Minibinder design against a Vulcanisaeta nucleotidyltransferase domain

The target is the polymerase beta nucleotidyltransferase domain-containing protein from Vulcanisaeta.

Target sequence: MAFNEGYVYHSMSREERESLISRIRGILREYGVSLGIVFGSFVDLDEFRDIDIAVYGRGIDLNRVLSLGARLEEVLGIPVDVVSLMDVDPEFRLSILERGIVILEDVDGLYEALVSEALDELYLVRHEEDLVQ

Starting binder, 93 residues: GLEAEMKKLQEELKVLQKKHSQQVAVLEAKKKADAESNAALDLAVEEAEAEFVKEKHKAEAKKLRFEVFELLKAVLRVAKKIYVVNKKIEALQ

The two are predicted to dock like this:
């Protein structure tokens, strides 16, 4: 089996990562994103192949998510996976909120509100299972 | 020419749509398995089983949730390609 010959791995300095984040932030703002979070290997590892971004905002439907991902890939030249934060299971949503880098928050307290909502949702799921639905 | 490019894009769209449908079917099957695994975890807790069995069920549920998330990303990746192909077709018309 060929060794990852079709994949490009990136290693960036802190300054290069900050420049990349600044470009992402600008595009997220143009799309009306209220909270933007970069997560995954870009945050966790010294090298990454793609960029994972979670977004939240009024009017961020599937078409907007797909358009945003396509735009980011076009501008950055790097594969980008965009997910709507509210489409993610509350356990992983909380992980993204806690471990990711918040790169855009246009409303004070939005981050904390979404953490609280994810915790509440996770609590309800566990307690509904205990009630044996 | 433009006609050949249009036909090429239409064939690509057809292939991507088939892949998308297959991915969605797999995603839904795994979501159902995840829901069933959560129900099995609840039953194990009710039966007051040993801590080892409880931890095994938790680990299995966690693995399945990770698989569902990774598949969601893969489905969205293909949907994004479909979106791009559709936009290219619109630009030619």
């Amino acid at each position: 089996m060929a060794f990852n010959e079709g994949y490009v791995y990136h290693s960036m300095s802190r300054e290069e990562r900050e420049s990349l984040i600044s470009r992402i932030r600008g595009i997220l703002r143009e799309y009306g994103v209220s909270l933007g979070i970069v997560f995954g290997s870009f945050v966790d590892l010294d090298e990454f192949r793609d960029i994972d971004i979670a977004v939240y905002g009024r009017g961020i439907d599937l078409n907007r998510v797909l358009s945003l991902g396509a735009r980011l890939e076009e501008v950055l030249g790097i594969p980008v996976d965009v997910v709507s934060l509210m489409d993610v299971d509350p356990e992983f949503r909380l992980s993204i909120l806690e471990r990711g880098i918040v790169i855009l928050e246009d409303v004070d307290g939005l981050y904390e509100a979404l953490v609280s909502e994810a915790l509440d949702e996770l609590y309800l799921v566990r307690h509904e299972e205990d009630l044996v639905q | 020419g433009l006609e050949a490019e249009m036909k090429k894009l239409q064939e690509e769209l057809k292939v991507l749509q088939k892949k998308h449908s297959q991915q969605v079917a797999v995603l839904e099957a795994k979501k159902k398995a995840d829901a069933e695994s959560n129900a099995a975890l609840d039953l194990a807790v009710e039966e007051a089983e040993a801590e080892f069995v409880k931890e095994k069920h938790k680990a299995e549920a966690k693995k399945l949730r990770f698989e569902v998330f990774e598949l969601l990303k893969a489905v969205l990746r293909v949907a994004k390609k479909i979106y791009v192909v559709n936009k290219k077709i619109e630009a030619l018309q």

Every structure here, and every gain, loss or tie, is a computational estimate rather than a measurement.

Round 1 tries Phe66Ile in the binder's second helix. The starting design cannot be placed reliably on the target, so Phe66 has no known partners. Carrying this swap, the modelled complex appears about as stable as before. Its placement remains uncertain, and the starting design stays the parent, the best design so far, on which the next swap is made.

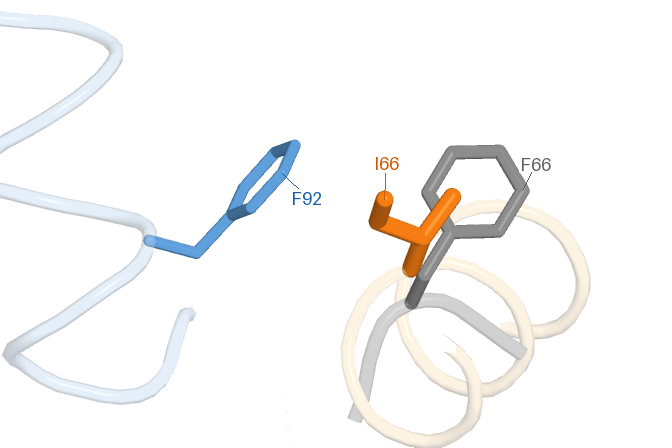
Phe66Ile near target Phe92, with the old side chain in gray, the new one in orange and target residues in blue. Only one of the repeated predictions is pictured each time, with dashes for its possible hydrogen bonds; the description keeps to bonds found in a majority of the models.

Round 2 makes Asp34Tyr in the first helix, again with no dependable contacts to start from. With the parent as the baseline, the swap greatly raises predicted affinity. Tyr34 lies against target Asp89 and hydrogen-bonds to it. Trading a negative charge for a ring with a hydroxyl probably suits this acidic spot. This design becomes the parent.

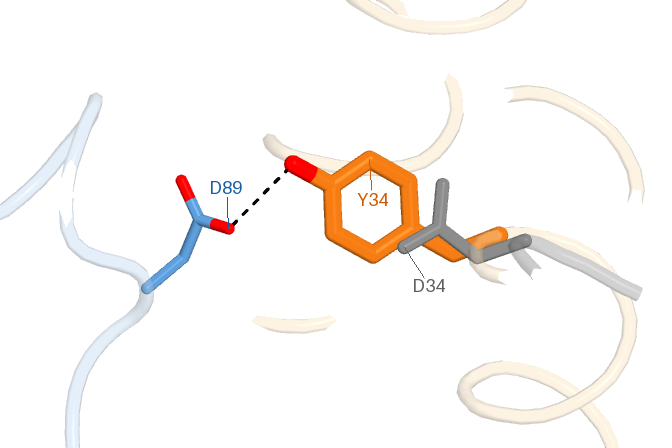
Asp34Tyr with target Asp89.

Round 3 is Val45Glu, at a first-helix position with no lasting contact with the target. The model says the swap leaves the interface about as strong. Glu45 finds no partner either, which may explain the tie, though binder Arg77 stops packing against target Asp81. The swap is not kept.

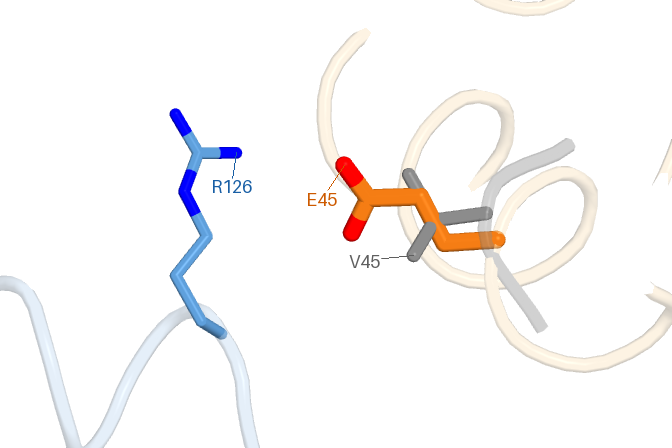
Val45Glu with target Arg126.

Round 4 pairs Tyr34Asp with Ser37Glu in the first helix. Tyr34 bonds to and rests on target Asp89, while Ser37 holds nothing. For this pair, the predicted binding verdict is strongly unfavorable. Neither new acid engages the target, and the binder shifts: its Lys31 forms a salt bridge with Asp89, but its Glu28 brings a like charge close to that residue. Losing the tyrosine is the likely cause, given round 2, although Glu37 may contribute. Both are dropped.

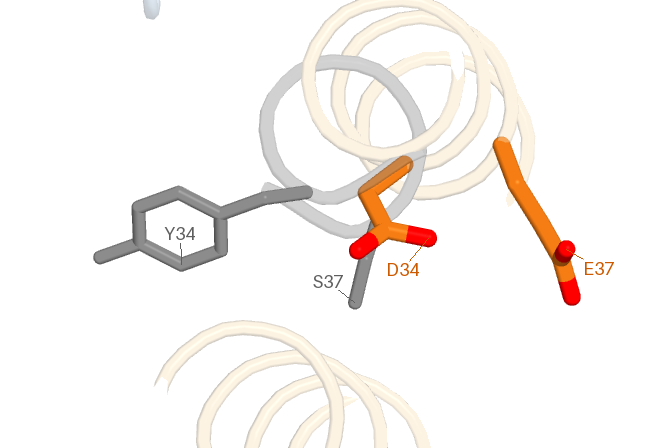
Tyr34Asp and Ser37Glu, with the old binder laid onto the new pose and no target residue close enough to draw.

Round 5 combines Ala61Thr and Arg65Ser in the second helix. Ala61 has no steady partner; Arg65 packs against target Asp89, Glu91 and Phe92 and forms a salt bridge with Glu91. Carrying both swaps, the modelled complex appears more stable than the parent. Thr61 makes no lasting contact, and Ser65 rests on Glu91 and hydrogen-bonds to the backbone of Phe92. The salt bridge goes, as does the hydrogen bond from binder Tyr34 to Asp89. A short side chain may let the helix sit closer, but neither swap is tested alone. Both enter the parent.

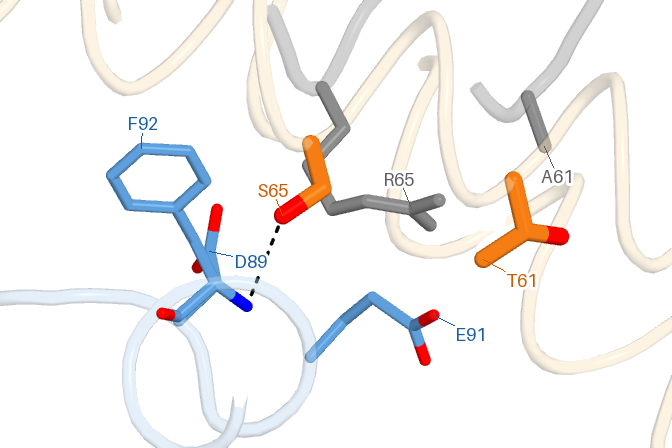
Arg65Ser and Ala61Thr with target Asp89, Glu91 and Phe92.

Round 6 tests Leu72Lys in the second helix, where the leucine packs against target Asp87. Relative to the parent, the swap sharply lowers predicted affinity. Lys72 hydrogen-bonds to the backbone of Asp87 without forming a salt bridge. Binder Asn38 gains a hydrogen bond to target Arg126, while binder Ser65 comes off Glu91. The position probably needs nonpolar packing more than a charge, even beside an acid. Leu72 stays.

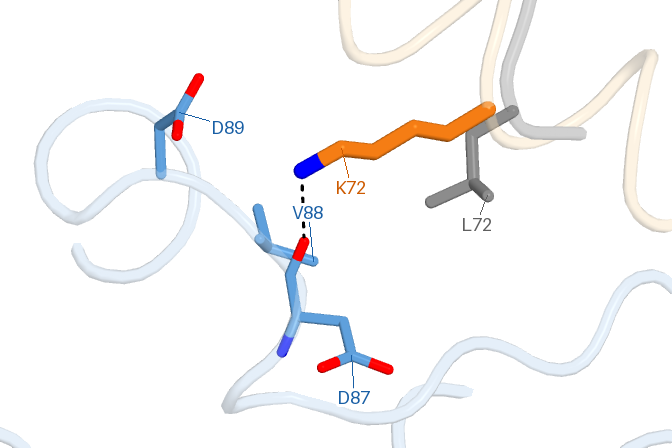
Leu72Lys with target Asp87, Val88 and Asp89.

Round 7 brings Asp42Gly and Val45Glu in the first helix, with Ala48Asp in the following loop. None of the old residues has a steady hold on the target. The model says the trio strengthens the interface. Gly42 grazes target Arg126 and His127, Glu45 hydrogen-bonds to His127, and Asp48 stays free. Binder Tyr34 now hydrogen-bonds to target Asp89 and Glu91, and binder Asn38 to Arg126. Removing the side chain at 42 may let the helix settle against the target, but no single swap can be credited, and Val45Glu alone was neutral earlier. All three are carried forward.

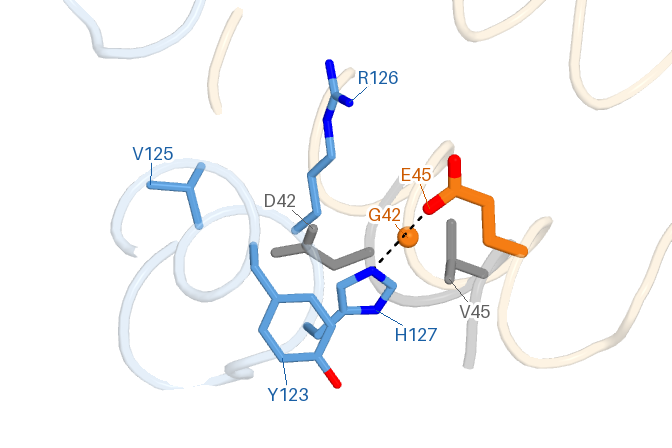
Asp42Gly and Val45Glu with target Tyr123, Val125, Arg126 and His127.

Round 8 makes Ala39Pro and Leu41Tyr in the first helix. Ala39 only brushes target Val132, and Leu41 packs against Arg126. Looking at the pair, the computed binding verdict is unfavorable. Neither replacement keeps a contact, binder Asn38 lets go of Arg126, and Tyr34 loses its bond to target Asp89. Proline could distort the helix, or tyrosine could be too bulky; the round cannot separate them. The parent stands.

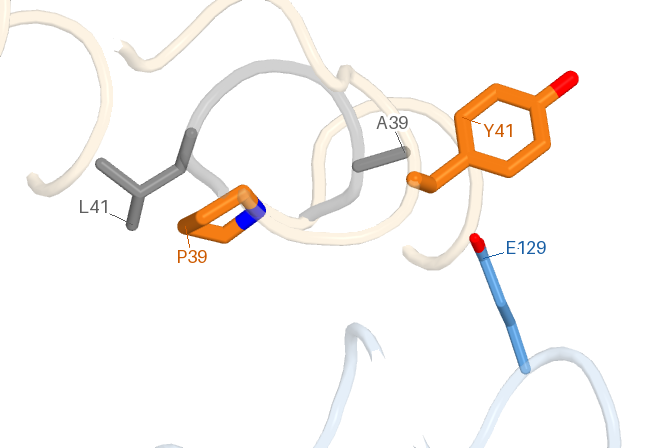
Leu41Tyr and Ala39Pro near target Glu129, with the old binder laid onto the new pose.

Round 9 tries Glu46Ser in the first helix and Glu70Met in the second. Glu46 packs against and hydrogen-bonds to target His127; Glu70 has no regular partner. With these swaps, the modelled complex appears about as stable as the parent. Ser46 bonds to target Asp130 instead, and Met70 stays unengaged. Binder Thr61 gains hydrogen bonds to target Glu91 and Arg126, while binder Phe69 loses Val83. The gains and losses plausibly cancel, and neither swap is kept.

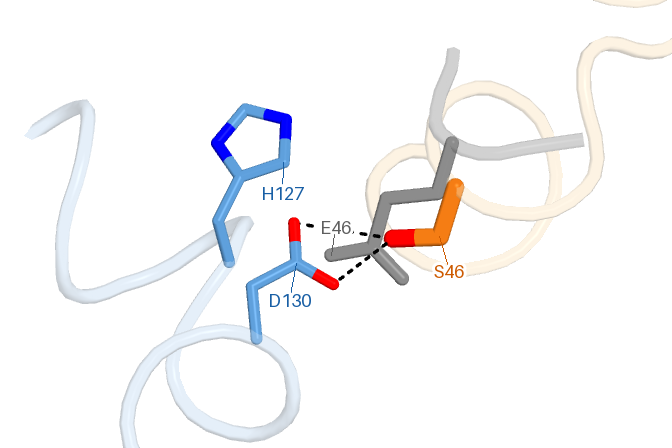
Glu46Ser with target His127 and Asp130.

Round 10 combines Tyr34Arg and Phe69His. Tyr34 bonds to target Asp89 and Glu91, and Phe69, in the second helix, packs into a hydrophobic patch of target Phe39, Val83, Val88 and Phe92. Against the parent, the pair lowers predicted affinity by a wide margin. Arg34 forms salt bridges with both acids, but His69 retains only Phe92. Binder Asn38 also loses target Arg126, and binder Glu46 its bond to His127. A smaller, polar ring probably covers the patch poorly, though the arginine may share the blame. Both are discarded.

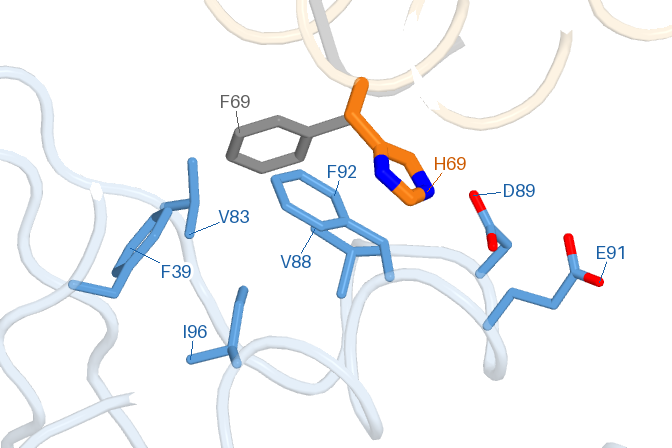
Phe69His with target Phe39, Val83, Val88, Phe92 and neighboring residues.

Round 11 changes that same patch-filling residue alone, with Phe69Leu. The model says this weakens the interface. Leu69 keeps target Val88 and Phe92 but no longer reaches Phe39 or Val83, and binder Tyr34 loses its bond to Glu91. Hydrophobicity alone seems insufficient without the reach of a large ring. Phe69 stays.

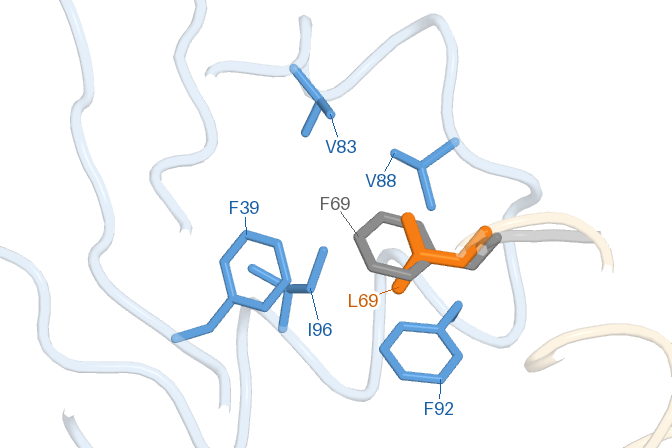
Phe69Leu with target Phe39, Val83, Val88, Phe92 and Ile96.

Round 12 is Thr61Ser, at a residue in light contact with target Glu91 and Arg126. For this swap, the predicted binding verdict is neutral. Ser61 just brushes Glu91, and binder Glu46 loses its hold on target His127. Neither that contact nor the threonine's methyl group seems to matter much. The parent is unchanged.

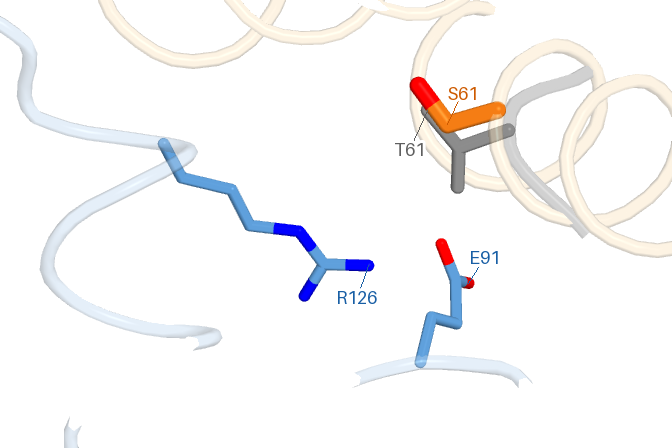
Thr61Ser with target Glu91 and Arg126.

Round 13 tests Glu45Thr, where the glutamate hydrogen-bonds to target His127. Carrying the swap, the modelled complex appears about as stable as the parent. Thr45 makes no lasting contact, so the bond is probably dispensable, in line with round 3. Glu45 is retained.

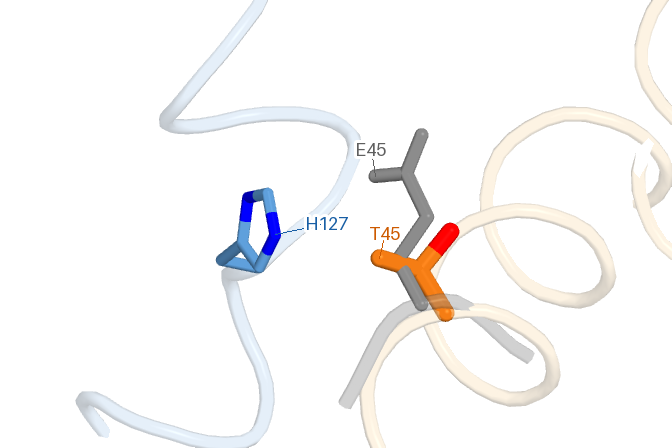
Glu45Thr with target His127.

Round 14 pairs Phe66Tyr and Phe69Tyr. Phe66 rests on target Phe92, and Phe69 spans the hydrophobic patch. With the parent as the baseline, the pair leaves predicted affinity about level. Tyr66 only skims Phe92. Tyr69 packs against Phe39 and Phe92 and hydrogen-bonds to target Asp52, which may offset the reduced packing. Neither is adopted.

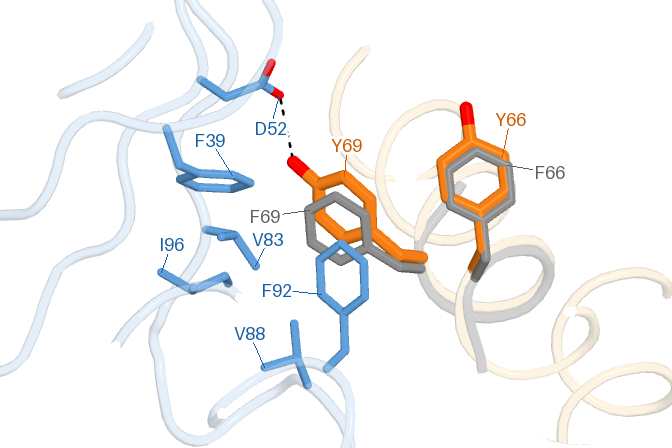
Phe69Tyr and Phe66Tyr with target Phe39, Asp52, Val83, Val88, Phe92 and Ile96.

Round 15 makes Phe69Tyr alone, starting from the same contacts with the patch. The model says the interface keeps about the same strength. Tyr69 preserves all the phenylalanine's packing and adds the bond to target Asp52. The ring seems to be what counts, with the new bond perhaps only repaying the cost of taking the hydroxyl out of water. The parent keeps Phe69.

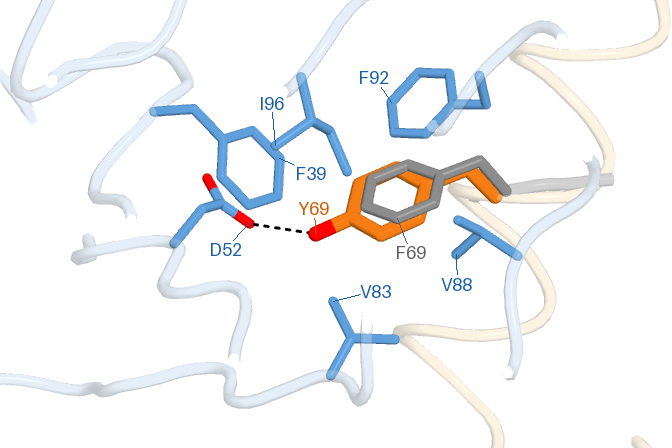
Phe69Tyr with target Phe39, Asp52, Val83, Val88, Phe92 and Ile96.

Round 16 tries Arg77Leu in the second helix. Arg77 forms salt bridges with target Asp50 and Asp81 and packs against the latter. Looking at this swap, the computed binding verdict is unfavorable. Leu77 scarcely reaches Asp81, binder Glu46 loses target His127, and binder Phe69 loses Val83. A long, positive side chain likely anchors the helix at these acids in a way leucine cannot. Arg77 stays.

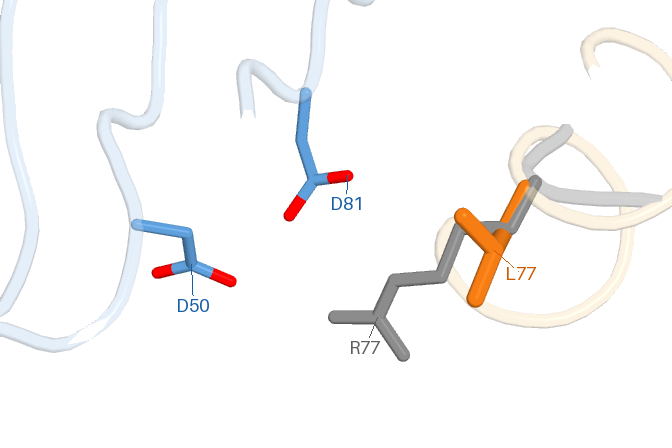
Arg77Leu with target Asp50 and Asp81.

The best design overall comes from round 7 and carries Asp34Tyr, Asp42Gly, Val45Glu, Ala48Asp, Ala61Thr and Arg65Ser. It is predicted to bind far better than the start, with a confidently modelled interface.

Final sequence: GLEAEMKKLQEELKVLQKKHSQQVAVLEAKKKAYAESNAALGLAEEEDEAEFVKEKHKAETKKLSFEVFELLKAVLRVAKKIYVVNKKIEALQ

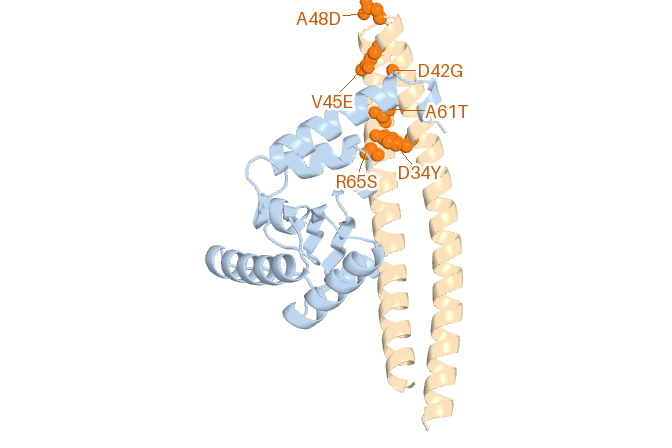
The final complex, with the target pale blue, the binder pale orange and side chains that differ from the start as orange spheres.

For this target, the predictions favor a large aromatic ring, phenylalanine or tyrosine, at binder position 69 against target Phe39, Val83, Val88 and Phe92. They also favor tyrosine at 34 beside target Asp89 and Glu91, leucine over lysine at 72, and arginine at 77 facing target Asp50 and Asp81. Small residues at 42 and 65 accompany predicted gains, though only in combined swaps. Binder Asn38 and Leu41 meet target Arg126, while positions 45, 46 and 61 appear tolerant of the small polar residues tried.

The rest of the modelled interface is untested. Binder Lys73 and Lys80 form salt bridges with target Asp52 and Glu73 respectively, Leu76 packs against target Val83, and Ala79 and Tyr83 lie on target Leu66.

The predictions argue against an acid at binder position 34, a smaller side chain at 69, loss of the charge at 77, and proline at 39 combined with tyrosine at 41. An added hydrogen bond or salt bridge does not by itself bring a predicted gain, especially when it comes at the expense of packing.